Q: The target is a YCII-related domain-containing protein from Ktedonobacteria.

Target sequence: MLFAFFYTPGPNWLPGKSVNEQPLQHHVGYMLQQHAQGKVAIAGPLVDNAGGLNVFRTETLEEAQAIMAHDPAITQGVCVGEIHPWFPLIIADLPDANNVPGA

Starting minibinder: SASNRPLSPRRVRALVRLALRVVRRSAAEYGFGEVPPNAAERLAQLFQNERQAEFLISMLYPEDAEEGRRLLARP

This is the structural model for those sequences.
């Protein structure tokens, strides 16, 4: 099953700073770990610095909820998260597979 | 500025080794299981071009980010 995880600024988000300037280093390590285990389908920041979008691949909602509950972005209060089960109705060629937004 | 050029296999391997160190540190810190044997293949997906790699590197702790920038700048 796929689960969309929407991240928005939480209490410890640094006002006026880009996503790169947030204290998210533990979250990045966590996400690399989840991806190494094959649990990440899509992940990345919103380019307007409004937060992030991650899509997890898990067997159950309970498993996806546990992934969010242990996420350092959430536990350290940098972000607030919402989880929604997601159906990939359309998956087309992504225009920026080799294009990442500038810093 | 970073470009959309693919990274050489040598640079990809070096950056994957850095990413594996970050993964192992996170796994120990948060009590996750062992790193899977195919983790390197998955982590290589983060380094498909210079711009993608630069963005990921910018999100690491300063010492890891400094090493990542050094590895990315190699010819």

A: All structures and outcomes here are computed predictions, untested by experiment.

Q: What does Pro36→Leu + Asn38→Phe + Met59→Tyr do to the binder?

A: Predicted binding is much weaker. Loop residue Pro36 originally meets target Ala36 and Gln37, while Met59 in helix 3 lies against target Val19, Asn20, Leu24 and Val28. The variant cannot be placed reliably, leaving the cause unclear.

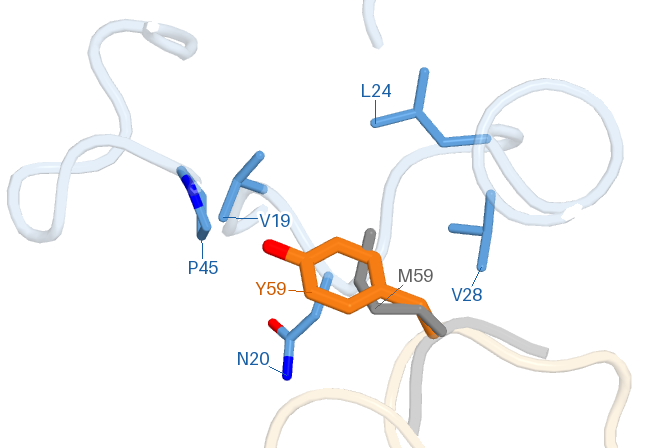
Met59→Tyr near target Val19, Asn20 and Val28, with the old side chain gray, the new orange and target residues blue. Dashes in these pictures mark polar contacts in a single prediction; the description keeps to bonds found in a majority of the models.

Q: And Arg42→Met + Leu46→Gln + Arg51→Tyr?

A: The calculation strongly disfavors it. In helix 2, methionine cannot make arginine's hydrogen bond to the target Ala36 backbone, and polar Gln46 leaves target Leu32 for His35. Either loss may matter.

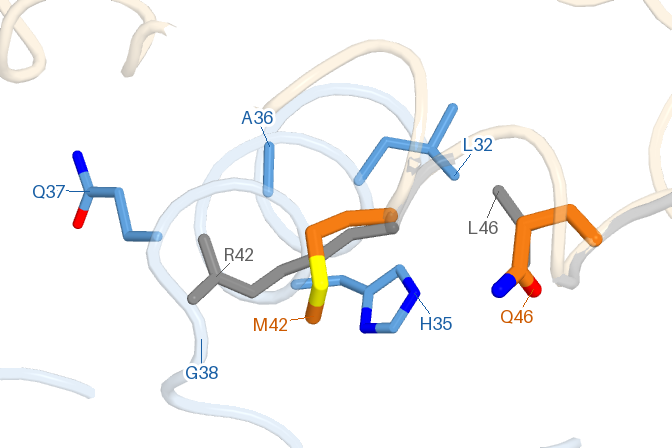
Arg42→Met + Leu46→Gln near target Leu32, His35 and Ala36.

Q: What about Glu29→Arg + Ala39→Leu + Tyr61→Phe?

A: This is predicted to bind far more weakly. Binder positions 29, 30 and 61 all lose hydrogen bonds to target His26, and new bonds elsewhere apparently do not compensate.

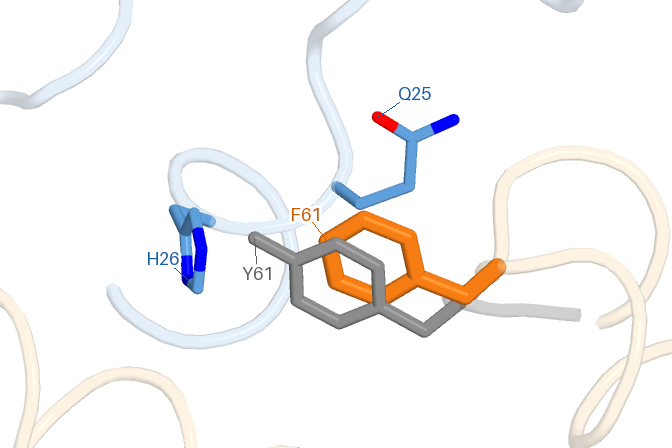
Tyr61→Phe beside target Gln25 and His26.

Q: How does Tyr30→Glu + Leu43→Phe fare?

A: It is favored and becomes the working design. Phe43 in helix 2 extends leucine's contact with target Leu32 to His35 and Ala36, so its ring may cover that helix better. Glu30 keeps a hydrogen bond to target His26. Neither edit can be credited alone.

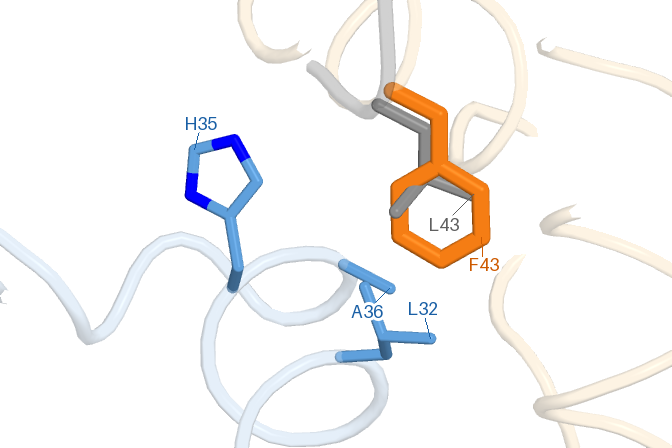
Leu43→Phe beside target Leu32, His35 and Ala36.

Q: What comes of adding Phe55→Trp + Met59→Tyr?

A: Predicted binding is essentially unchanged, so neither edit stays. In helix 3, the larger Trp55 reaches more of the target and hydrogen-bonds to its Pro101 backbone, while Tyr59 keeps methionine's partners. The added contact brings no evident benefit.

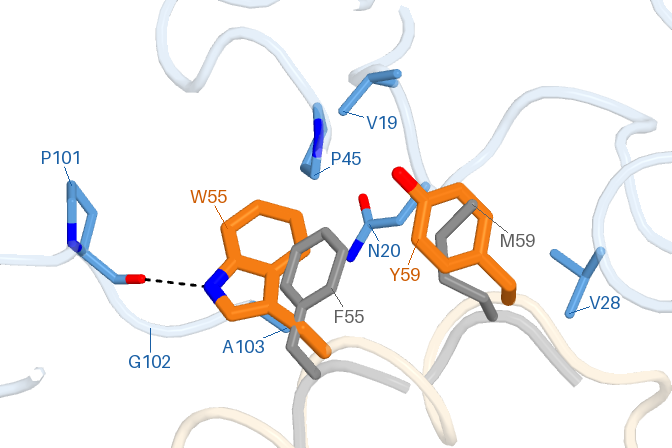
Phe55→Trp + Met59→Tyr near target Asn20, Pro45 and Pro101.

Q: And Arg51→Lys + Leu60→Asp?

A: That is computed to be very unfavorable. Neither position has much target contact before or after. Placing a charge near nonpolar target Val28 may be costly, and binder Arg42 loses its bond to target Ala36.

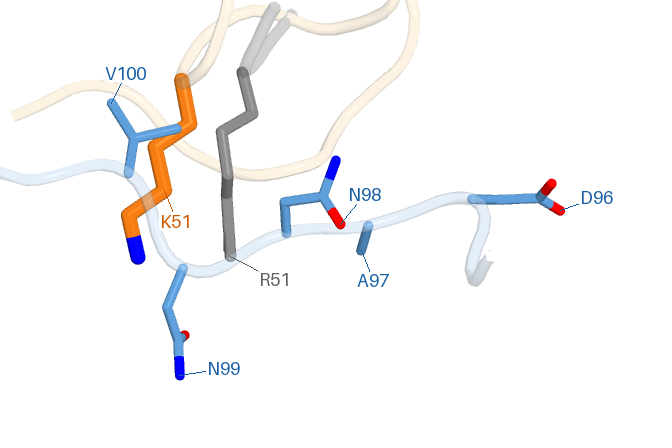
Arg51→Lys near target Asn98 and Val100.

Q: What happens with Phe32→Thr + Asn38→Trp + Arg42→Thr?

A: Predicted binding weakens sharply. Loop residue Phe32 spans target Gly29, Tyr30, Gln33 and Pro72, whereas threonine only bonds to Gln33. Thr42 loses the hydrogen bonds to target His35 and Ala36. Trp38 picks up the latter, apparently without making up the difference.

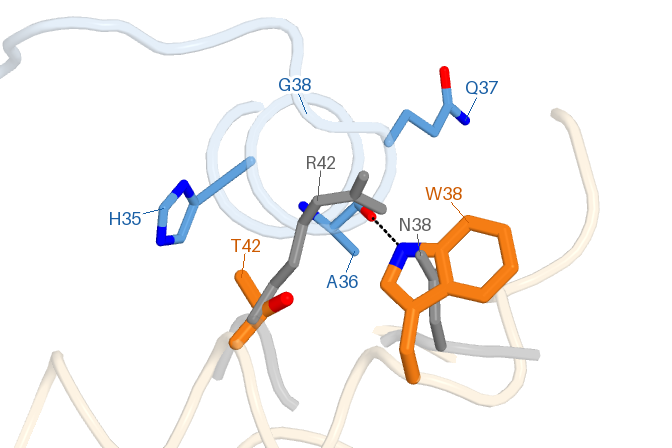
Arg42→Thr + Asn38→Trp near target His35 and Ala36.

Q: How about Glu30→His + Leu46→Gln + Tyr61→Leu?

A: It is heavily disfavored by the calculation. Binder positions 30 and 61 both give up packing and hydrogen bonds with target His26, plausibly leaving it poorly paired. Gln46 still meets target His35.

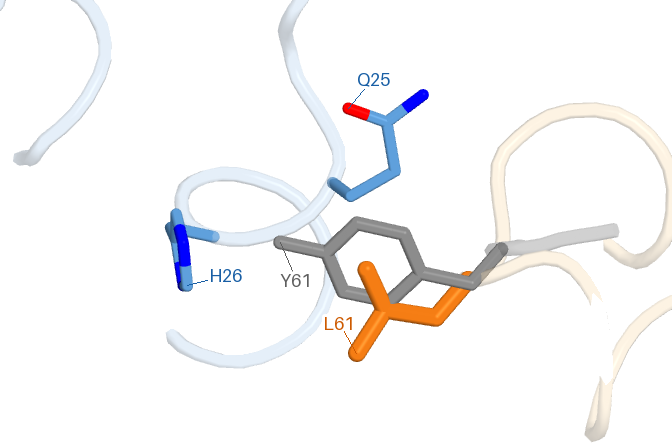
Tyr61→Leu beside target Gln25 and His26.

Q: And Asn38→Ser + Ala39→Pro + Tyr61→Leu?

A: Predicted binding is far weaker. Leu61 again loses target His26. Binder positions 38 and 39 hardly engage the target, though proline could alter the start of helix 2.

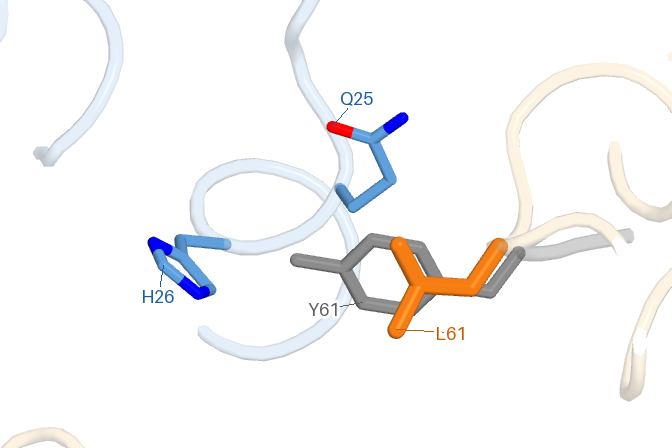
Tyr61→Leu with target Gln25 and His26.

Q: What does Pro36→Ile + Phe55→Thr do?

A: The pair is computed to be strongly unfavorable. Ile36 retains proline's contacts, while Thr55 keeps target Pro45 but loses Asn20. Proline's rigidity may help shape the binder loop, but the contacts do not settle this.

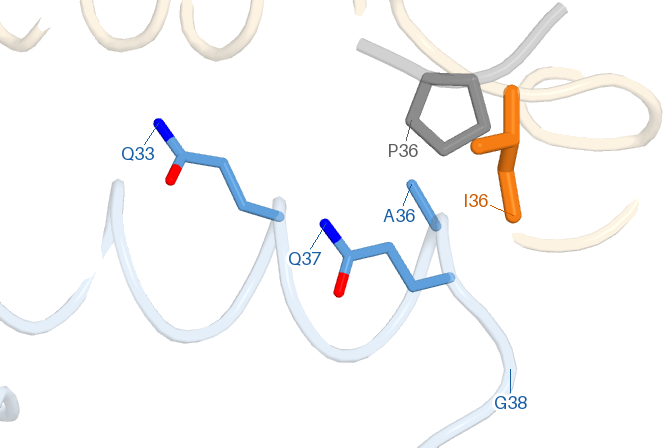
Pro36→Ile near target Ala36 and Gln37.

Q: What about Asn4→Ser + Phe32→Asn + Arg51→Glu?

A: This design is predicted to bind more weakly. Small, polar Asn32 keeps none of the ring's packing against the target helix. That seems the likeliest cause, since binder positions 4 and 51 have little contact either way.

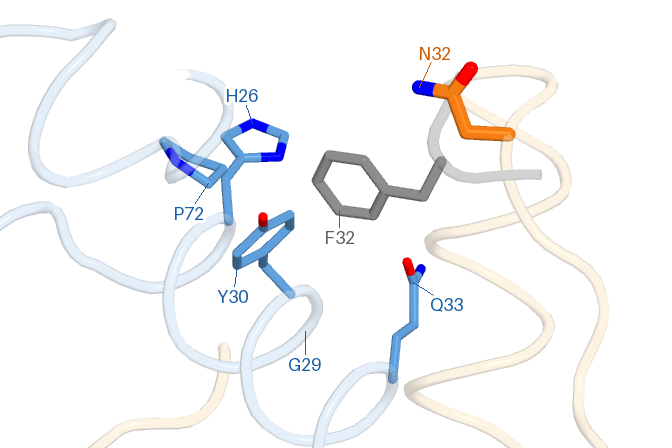
Phe32→Asn near target Gly29, Tyr30, Gln33 and Pro72.

Q: And Ala19→Leu + Phe55→Ala + Tyr61→Ser?

A: Predicted binding is stronger, making this the working design. Leu19 in helix 1 rests against target Leu32, which alanine only grazes, plausibly improving hydrophobic packing. Both aromatic rings' contacts largely vanish, but binder Ser26 and Glu29 now hydrogen-bond to target His26 in place of binder Glu30 and Tyr61.

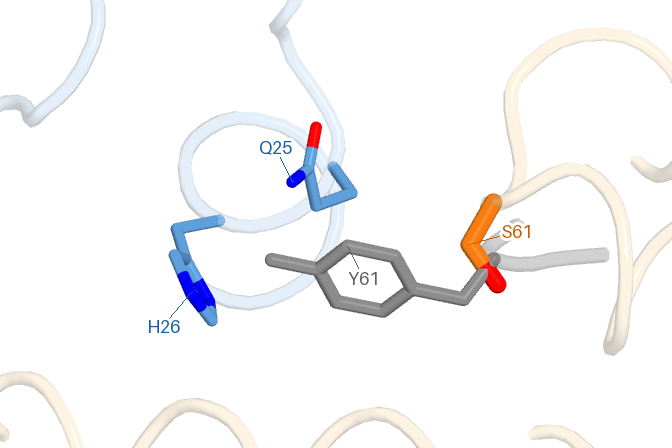
Tyr61→Ser beside target Gln25 and His26.

Q: How does Asn49→Leu + Leu60→Phe fare?

A: The calculation strongly disfavors these loop edits. Leu49 replaces a hydrogen bond to target Asp96 with nonpolar contact, probably a poor match for a carboxylate. Phe60 gains contact with target Val28, though its bulk could also carry a cost.

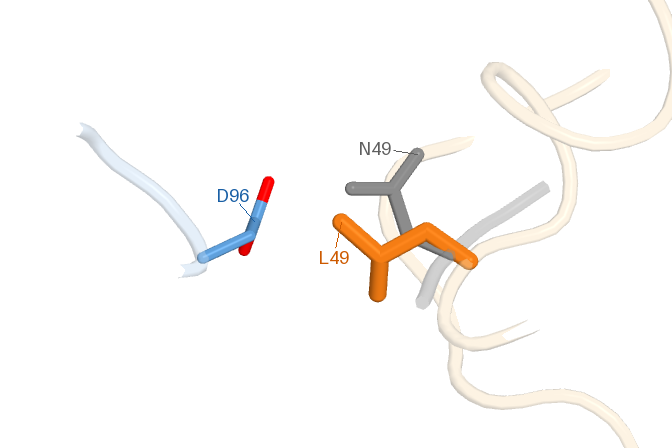
Asn49→Leu beside target Asp96.

Q: What of Val35→Pro + Gln45→Glu + Asn49→Thr?

A: It is predicted to bind more tightly, and all three edits carry forward. Thr49 loses the bond to target Asp96, while Pro35 and Glu45 remain peripheral, so their contacts do not explain the gain. Proline may stiffen the loop, and binder Arg42 gains a bond to the target His35 backbone.

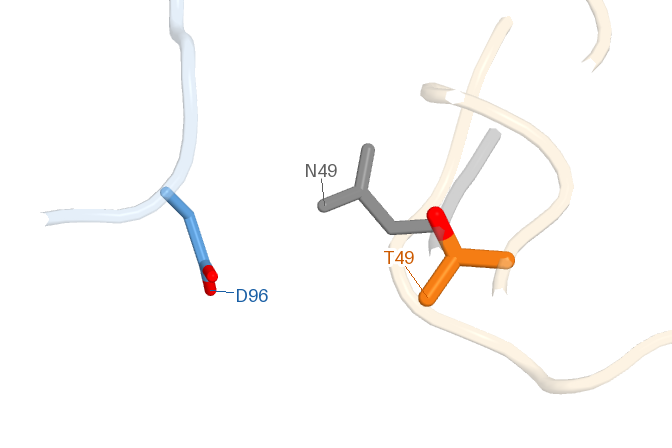
Asn49→Thr near target Asp96.

Q: And Glu30→Arg + Arg42→Ile?

A: This is computed to be highly unfavorable. It removes the glutamate bonded to target Gln76 and the arginine bonded to target His35. Those losses are plausible causes, but no reliable bound arrangement emerges.

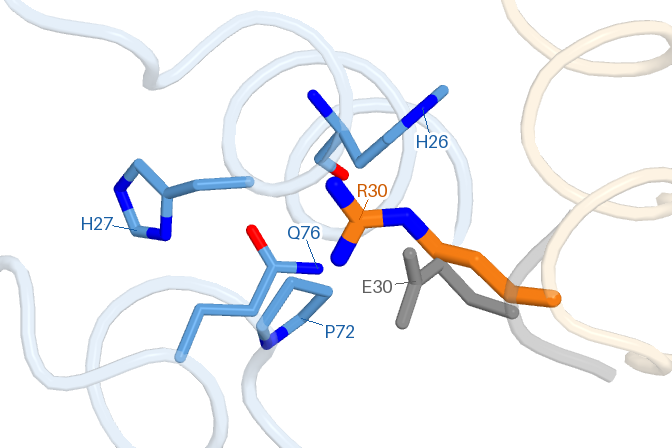
Glu30→Arg overlaid on the working design's pose, near target His26, Pro72 and Gln76.

Q: What happens with Leu19→Trp + Glu34→Leu + Pro35→Ile?

A: Predicted binding is much weaker. Trp19 still meets target Leu32, and Leu34 keeps its backbone bond to target Gln33, so contacts explain little. Crowding by tryptophan or a looser loop might contribute.

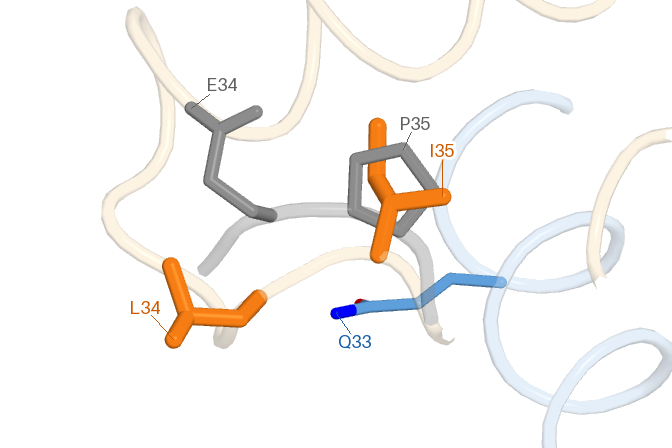
Glu34→Leu + Pro35→Ile beside target Gln33.

Q: And Phe32→Met + Arg51→Val?

A: The calculation disfavors it. Met32 keeps target Tyr30 but loses Gly29 and Gln33, suggesting that a flat ring covers this patch better. Val51 touches target Ala97 but cannot make arginine's hydrogen bond to its backbone.

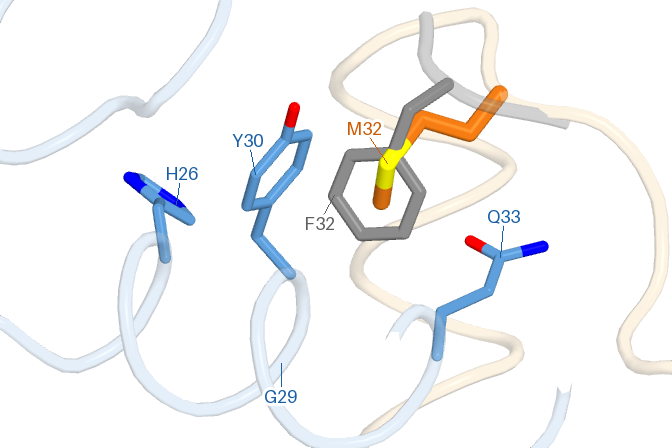
Phe32→Met near target Gly29, Tyr30 and Gln33.

Q: Which design is best overall?

A: The one carrying Ala19→Leu + Tyr30→Glu + Val35→Pro + Leu43→Phe + Gln45→Glu + Asn49→Thr + Phe55→Ala + Tyr61→Ser. Its predicted binding is far stronger than the starting design's, with a confidently modelled interface.

Final sequence: SASNRPLSPRRVRALVRLLLRVVRRSAAEEGFGEPPPNAAERFAELFQTERQAEALISMLSPEDAEEGRRLLARP

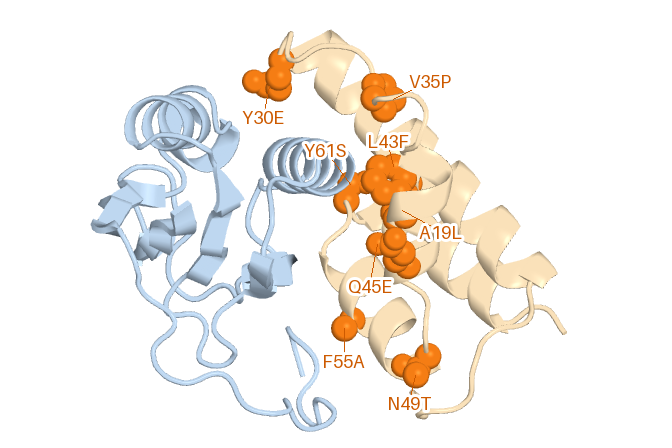
The final complex, with the target pale blue, the binder pale orange and changed side chains as orange spheres.

Q: What does this target want from a binder?

A: The predictions favor hydrophobic cover for the target helix around Leu32, supplied by binder Leu19, Val23 and Phe43 and flanked by Phe32 and Pro36. They also favor polar partners at its ends: binder Ser26 for target His26, Glu30 for nearby target Gln76, and Arg42 for the target His35 backbone. Farther out, binder Arg51 and Ser58 hydrogen-bond to target Ala97 and Asn20, while small residues can suffice at binder positions 55 and 61.

Because the edits come in groups, individual preferences remain inferences. Still, the predictions argue against replacing binder Phe32, Pro36, Arg42 or Leu60, putting glutamine at 46, or exchanging Glu30 for histidine or arginine.